# An antibody interface on a Rieske (2Fe-2S) protein

The target is a Rieske (2Fe-2S) protein from Streptomycetaceae, possibly one domain of it, and the binder is an antibody Fv. Every binding outcome here is a prediction from a modelled interface, and the structures too are computed rather than measured.

Target sequence: MTVTPATSAPGPGRTEAAPVAPPSGGTGAAPSVAASAVPVGGSAQVKDPASGDAIYIVQPAAGQYCAFSAICTHSGCTVDAPRDGRMYCPCHGSRFDAGTGAVVNGPATKPLPKYSVTRNGDRLELGNRQQT

Starting Fv: VH: DVQLQESGPSLVKPSQTLSLTCSVTGDPDKYDVWSWIRKFPGNRLEYMGYVFYDGYSEYNPSLKSRISITRDTSKNQYYLDLNSVTTEDTATYYCANISKDYWGQGTLVTVSA VL: DIVLTQSPATLSVTPGNSVSLSCRASQSVRRRLHWYQQKSHESPRLLIKYASKLESGIPSRFRGRGRGTRFRLSINSVETEDFGMYFCQQDTQMPRTFGGGTKLEIK

The predicted pose of the binder on its target:
């Protein structure tokens, strides 16, 4: 099983998550991507193994990794990959902060769900969904 | 009550840039997302891309090298530029707020020498 | 891209009879599958969103069902105003994609 990195090219304002082609390894392993696929300001996409939802793993500052559901909290539309510190929902115009998941503007009112990320060697592993 | 109307040339020569304007009237929401969609002969629909009020835009990867969608919020106008057209770009072009089901009436653009 | 395959391409029906149209997705779109009608010389019109939610003003003879990769649109007791093109559309990921359409025509 091979996890496909979501990032195709690094650069200002051009970071984009590639579609996840899970599964890699066994279905019992946490989703992961190469750390090199998530440069500072970049992102990679994985899927939540329980729900199948798209999740962006991001590095908003050097050595700081986090992950957010890509599922807009307004109507369930998939938000675009982080670009210039924002995640844009193309359905109704909600925007979210790419480092915190907080709502920048509605109609969404709740932040994107956040997941923990653990670095294990050269891999970034998706952890549990965080409460609140 | 929001209304959309496309305007621009109906005939464009190959290798030129197709430029269209979407004029929005009524009372649109500030954060509405405006899209361009085209319908080819044979009834195939293609989503082309969108623009936010702040100028953020994103495009269908199949078009990304030659498309630009922009806006002028003071005029409530949204623009499509498609570079280097060929006869395969002949289609009816719609502007829309697809999530709210607001569509323009469509404008046929023919690409022909 | 997520490919949506509609079948049949053309469906001929006598008014008063019922029909069912199919849309298959190349990968799961969960319930983010929407149905549009387009009559000649008109813009598309949303009938059903999220697989099964009937839009305001759409007659109750239209019904959608499905999830994942297989979806159907049913029209109970087809009326003459129902003839035209029907498209499914997904927005689970960019780009949004449309099915190839089913033409509903009078038999």

The site centres on the P90–H92 loop and its flanking strand residues Y88, G93 and R95. Nearby lie the S75–T78 loop, N105, and the charged D53, D80 and R83. Binder residues carry H: (heavy chain) or L: (light chain), and target residues have no prefix. Numbering is sequential along each chain rather than by an antibody scheme. Each design mutates the incumbent, the best design so far, and is compared with it.

## The heavy chain around P90

The first design combines H:Y31F and H:V33L in CDR-H1, where the tyrosine rests against N105 and the valine against P90. Scoring the pair suggests much poorer binding, so the starting Fv stays. H:F31 still meets N105 and H:L33 extends to H92 and G93, but H:F52 loses C89 and P90, and H:S99 loses its hydrogen bond to the C91 backbone. The larger leucine may crowd its neighbours, although the two mutations cannot be separated.

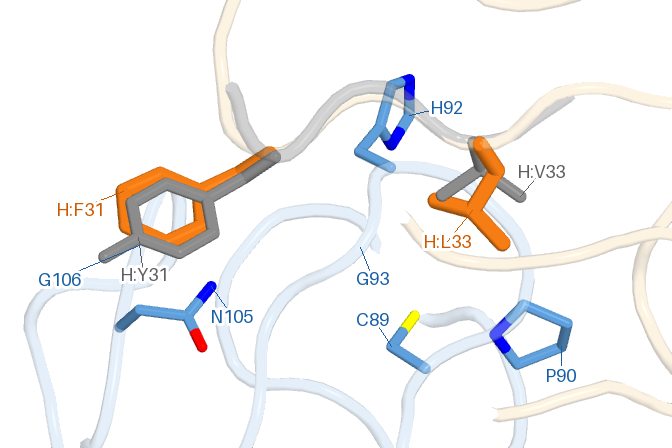
H:V33L and H:Y31F near P90, H92, G93 and N105, with the old binder overlaid on the new pose, old side chains gray, new ones orange and target residues blue. Here and below, any dashes link polar atoms that lie close in one sampled model; some don't hold up in repeat predictions, and the text doesn't count them.

H:I98L alters a CDR-H3 residue with no steady target contact. In silico, it should lower affinity sharply, and it is discarded. The leucine makes no steady contact either, yet H:Y56 loses its hydrogen bond to D80 and H:S99 no longer packs against C91. The effect appears indirect, perhaps because the β-branched isoleucine supports the loop's shape.

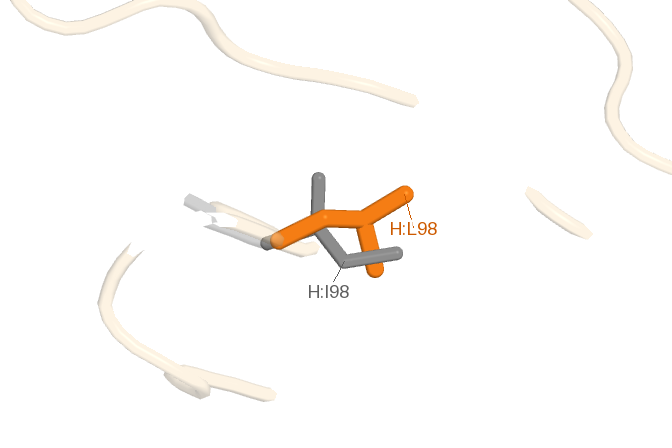
H:I98L, with no target residue close enough to be drawn.

## The flanks at S75, T78 and R95

L:Y50Q replaces a CDR-L2 tyrosine that only grazes S75. For binding to the target, it is predicted to be beneficial, and this design becomes the incumbent. The glutamine also just brushes S75. Elsewhere, H:E58 is no longer close to the like-charged D80, while L:R32 loses a hydrogen bond to the G76 backbone. Reduced repulsion could help, but the contacts offer no clear explanation.

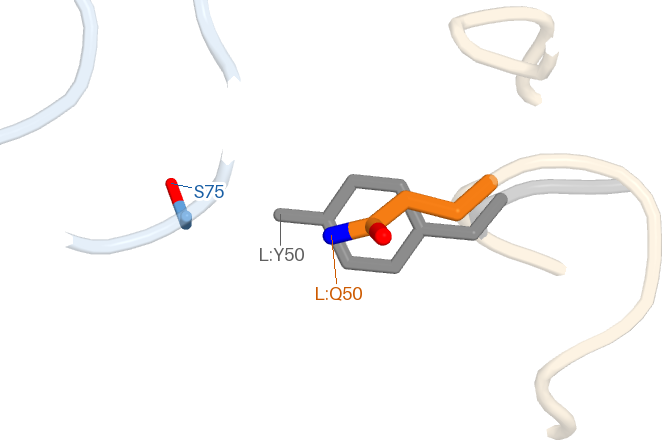
L:Y50Q beside target S75.

The next design pairs H:Y53D in CDR-H2 with L:T92L in CDR-L3. The tyrosine hydrogen-bonds to R95, and the threonine's backbone to T78. In this variant, the modelled interaction is strengthened, and both mutations join L:Y50Q in the incumbent. H:D53 forms a salt bridge with R95, L:L92 keeps the backbone bond, and H:S99 stops packing against C91. A second carboxylate at R95, alongside H:D54, is a plausible source of the gain, though neither mutation is tested alone.

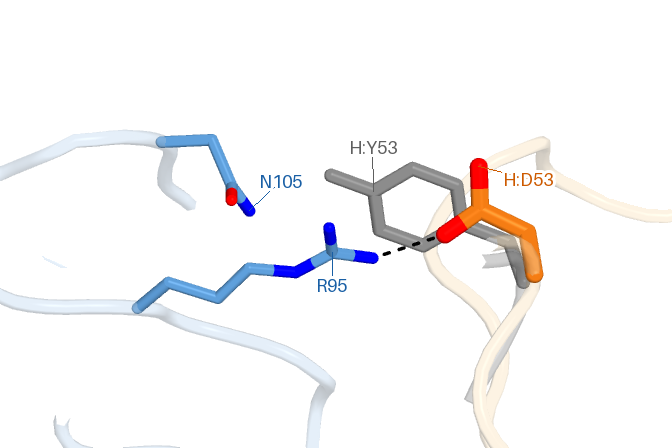
H:Y53D with target R95 and N105.

## The surface from Y88 to G93

H:Y31Q and H:F52Y change the residue against N105 and the CDR-H2 ring lying over Y88, P90 and G93. Scoring them suggests far poorer binding, and neither is kept. H:Q31 hydrogen-bonds to N105. H:Y52 trades G93 for C89 and hydrogen-bonds to D80, while H:Y56 loses its hold on that aspartate. The added hydroxyl may compete with H:Y56, but the glutamine could also be responsible.

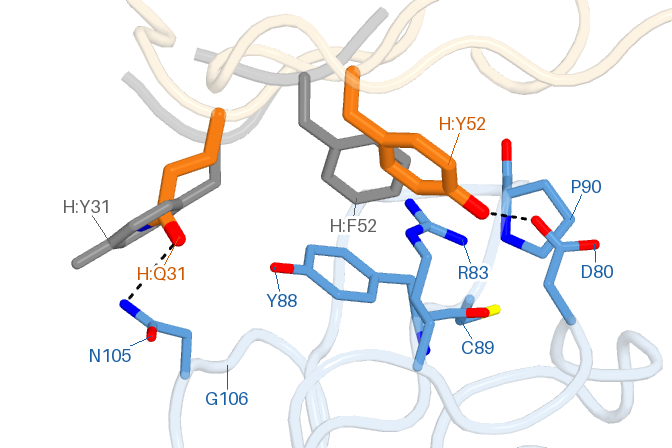
H:F52Y and H:Y31Q with target D80, Y88, C89, P90 and N105.

H:V33A shortens the side chain that meets P90. In silico, it should lower affinity severely, and the valine stays. No reliable pose emerges, so new contacts cannot be assigned. Together with the earlier leucine design, this suggests that the space beside P90 suits a nonpolar group of about valine's size.

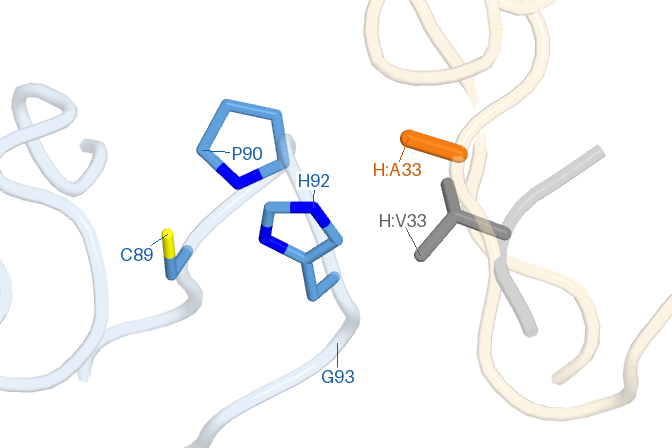
H:V33A near target C89, P90, H92 and G93.

H:Y56Q is combined with L:D91E. The CDR-H2 tyrosine hydrogen-bonds to D80 and lies against D80, R83 and Y88, whereas the CDR-L3 aspartate only skims C77, T78 and C91. For binding, the combination is predicted to be very harmful, and it is dropped. The pose shifts, H:Q56 retains only R83, and L:E91 remains marginal. Losing the ring's broad contact is a likely cause, though the glutamate may contribute.

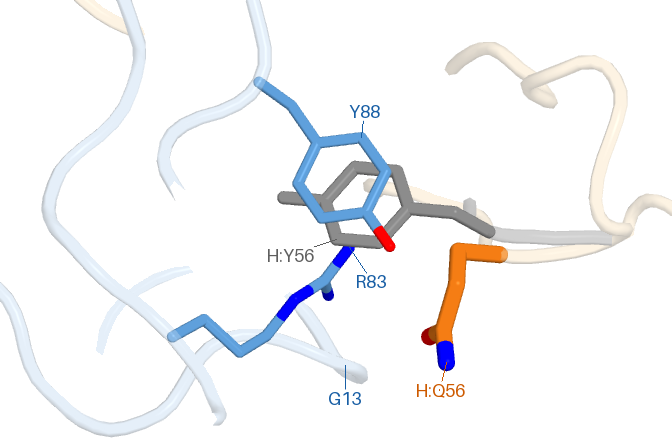
H:Y56Q near target R83 and Y88, with the old binder overlaid on the new pose.

L:Q50Y restores the tyrosine where glutamine brushes S75, and L:R96F replaces a CDR-L3 arginine in faint contact with P90 and C91. In this variant, the predicted interaction is roughly preserved, and the incumbent stands. L:Y50 grazes S75 and H92, and L:F96 settles against P90 and C91. However, H:V33 leaves P90 and H:S99 loses its bond to C91, so gains and losses may cancel.

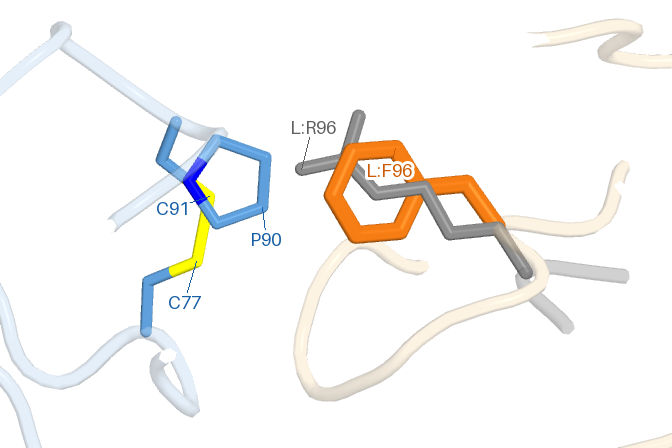
L:R96F with target C77, P90 and C91.

## The margins at R83, N105 and target D53

H:E58G changes a CDR-H2 glutamate that forms a salt bridge with R83, and is accompanied by L:Q50Y beside S75. Scoring the pair suggests essentially unchanged binding, and it is not adopted. The pose shifts, the glycine makes no steady contact, and H:S57 loses its backbone bond to R83, while L:M94 gains P90. The salt bridge seems dispensable, at least in this combination.

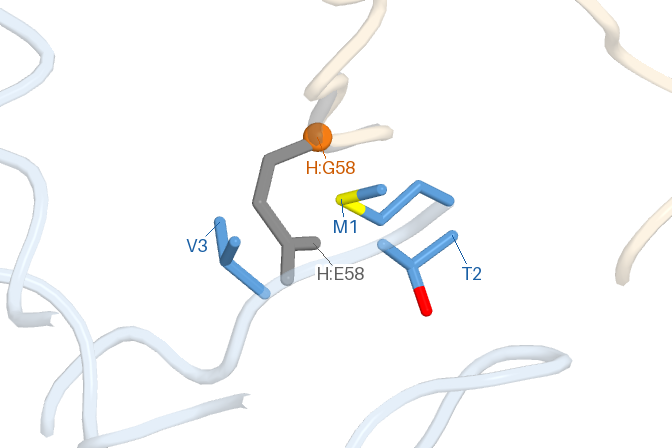
H:E58G near target M1, T2 and V3, with the old binder overlaid on the new pose.

H:Y31H exchanges the ring resting on N105. In silico, it should not appreciably alter affinity, so the tyrosine stays. Histidine makes the same contact, and H:S99 regains its packing against C91. A smaller polar ring apparently serves equally well. Phenylalanine and glutamine, each tried only with another mutation, remain unresolved.

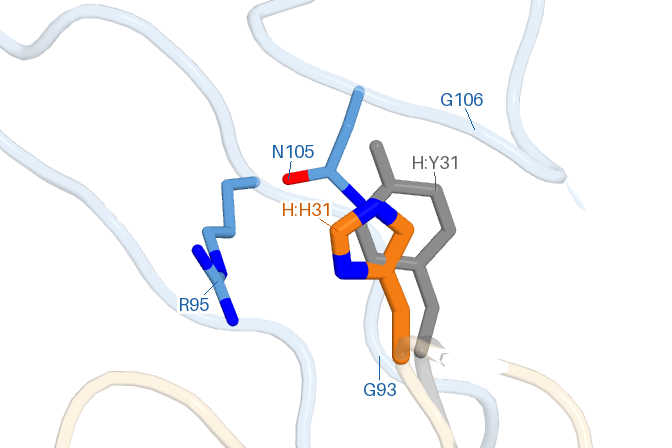
H:Y31H near target G93, R95, N105 and G106, with the old binder overlaid on the new pose.

L:L92R changes a residue that holds T78 through its backbone. For binding, it is predicted to be inconsequential, and the leucine is retained. The arginine keeps that hydrogen bond and adds a salt bridge to target D53, which L:R30 already engages. The new ion pair may only repay the cost of displacing water. Threonine, leucine and arginine all preserve the backbone bond, which probably explains the tolerance.

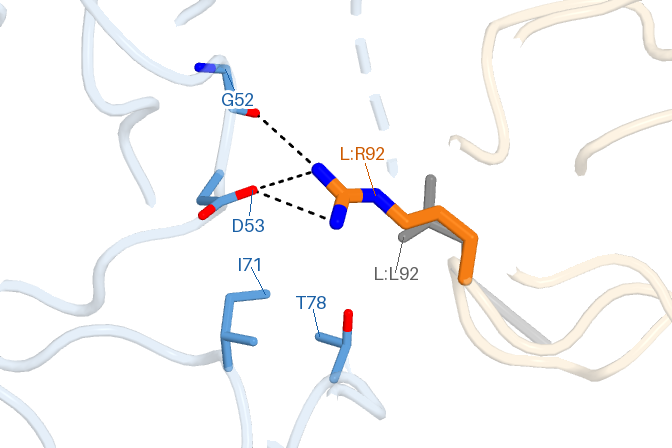
L:L92R near target G52, D53, I71 and T78, with the old binder overlaid on the new pose.

## CDR-H2 against D80 and Y88

H:F52L replaces the ring covering Y88, P90 and G93. In this variant, the modelled interaction is greatly weakened, and the phenylalanine stays. Leucine reaches Y88 and G93 but misses P90, H:D54 loses Y88, and H:Y56 no longer packs against D80. Hydrophobicity alone seems insufficient. Given the tyrosine design as well, this surface appears to favour a flat ring without a polar tip.

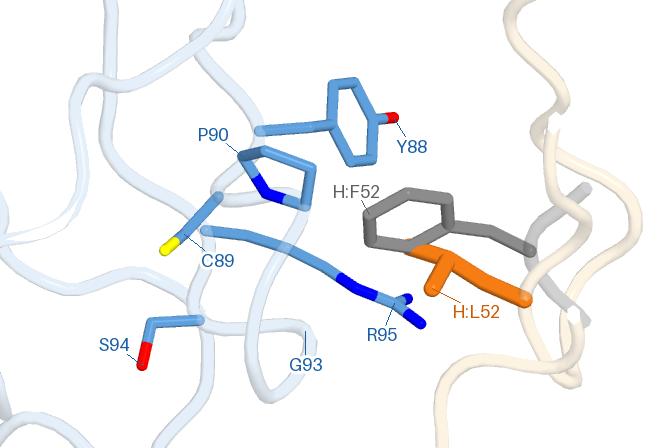
H:F52L with target Y88, C89, P90, G93 and R95.

H:Y56E substitutes for the tyrosine spanning D80, R83 and Y88. Scoring it suggests much poorer binding, and it is rejected. In a shifted pose, the glutamate forms a salt bridge with R83 and touches Y88, but it loses D80 and approaches the like-charged D84. Neither glutamate nor glutamine reproduces the tyrosine's contacts, which suggests that the position needs a ring bearing a hydrogen-bond donor.

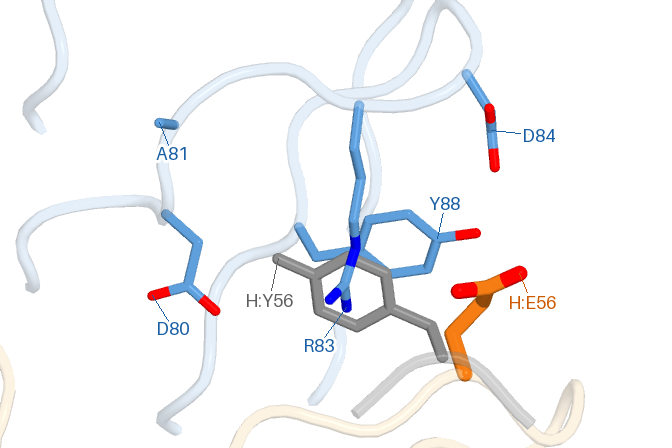
H:Y56E near target D80, R83, D84 and Y88.

H:E58N replaces the glutamate paired with R83, again with L:Q50Y beside S75. In silico, the pair should leave affinity about the same, and the incumbent is unchanged. The asparagine hydrogen-bonds to D80 instead, L:Y50 grazes S75 and H92, and L:M94 meets P90. As with glycine, the charge appears unnecessary, although both designs include the tyrosine, whose effect could mask that of the other mutation.

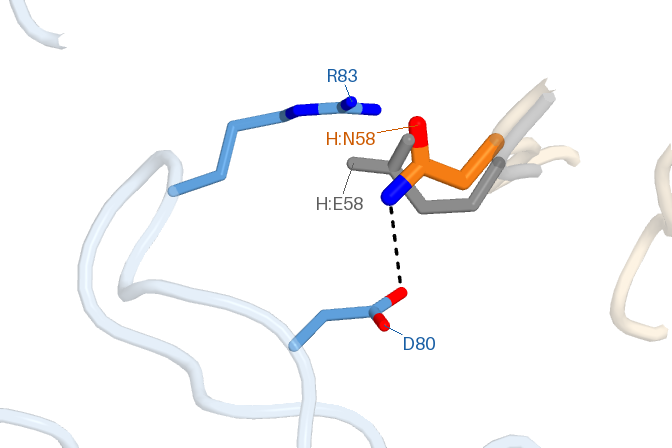
H:E58N near target D80 and R83, with the old binder overlaid on the new pose.

## What the target asks of a binder

The best design carries H:Y53D, L:Y50Q and L:T92L. It is predicted to bind far better than the starting Fv, and its interface is modelled with confidence.

Final Fv: VH: DVQLQESGPSLVKPSQTLSLTCSVTGDPDKYDVWSWIRKFPGNRLEYMGYVFDDGYSEYNPSLKSRISITRDTSKNQYYLDLNSVTTEDTATYYCANISKDYWGQGTLVTVSA VL: DIVLTQSPATLSVTPGNSVSLSCRASQSVRRRLHWYQQKSHESPRLLIKQASKLESGIPSRFRGRGRGTRFRLSINSVETEDFGMYFCQQDLQMPRTFGGGTKLEIK

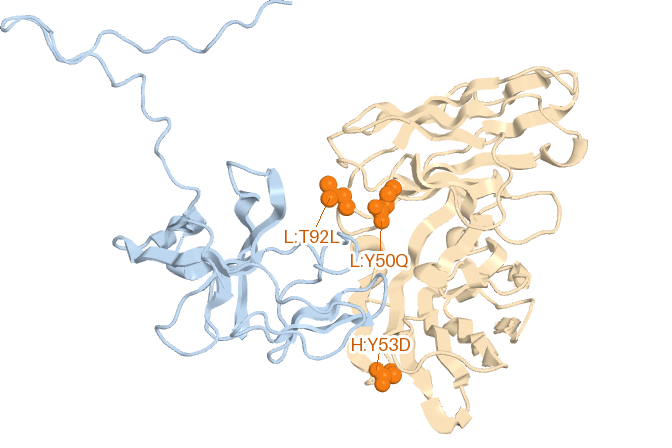
The final complex, with the target pale blue, the binder pale orange and side chains that differ from the start as orange spheres.

The predictions favour a closely fitted core over Y88, P90 and G93, with valine at H:33, phenylalanine at H:52, and tyrosine at H:56 to bond with D80. They also favour isoleucine at H:98, despite its lack of steady contact. Around this core, the best design places aspartates at H:53 and H:54 against R95, and a modest gain is not assured by charge alone, since salt bridges from H:58 and L:92 appear optional. Glutamine is preferred at L:50 for reasons that remain unclear, and H:31 accepts tyrosine or histidine. H:Y50, H:S99, L:R30 and L:R32 supply further contacts but are never varied.

The predictions argue against resizing the side chain beside P90, replacing the rings at H:52 and H:56, or trading their packing for an extra polar bond. Every design seen to lose the hydrogen bond from H:56 to D80 is predicted to bind much worse.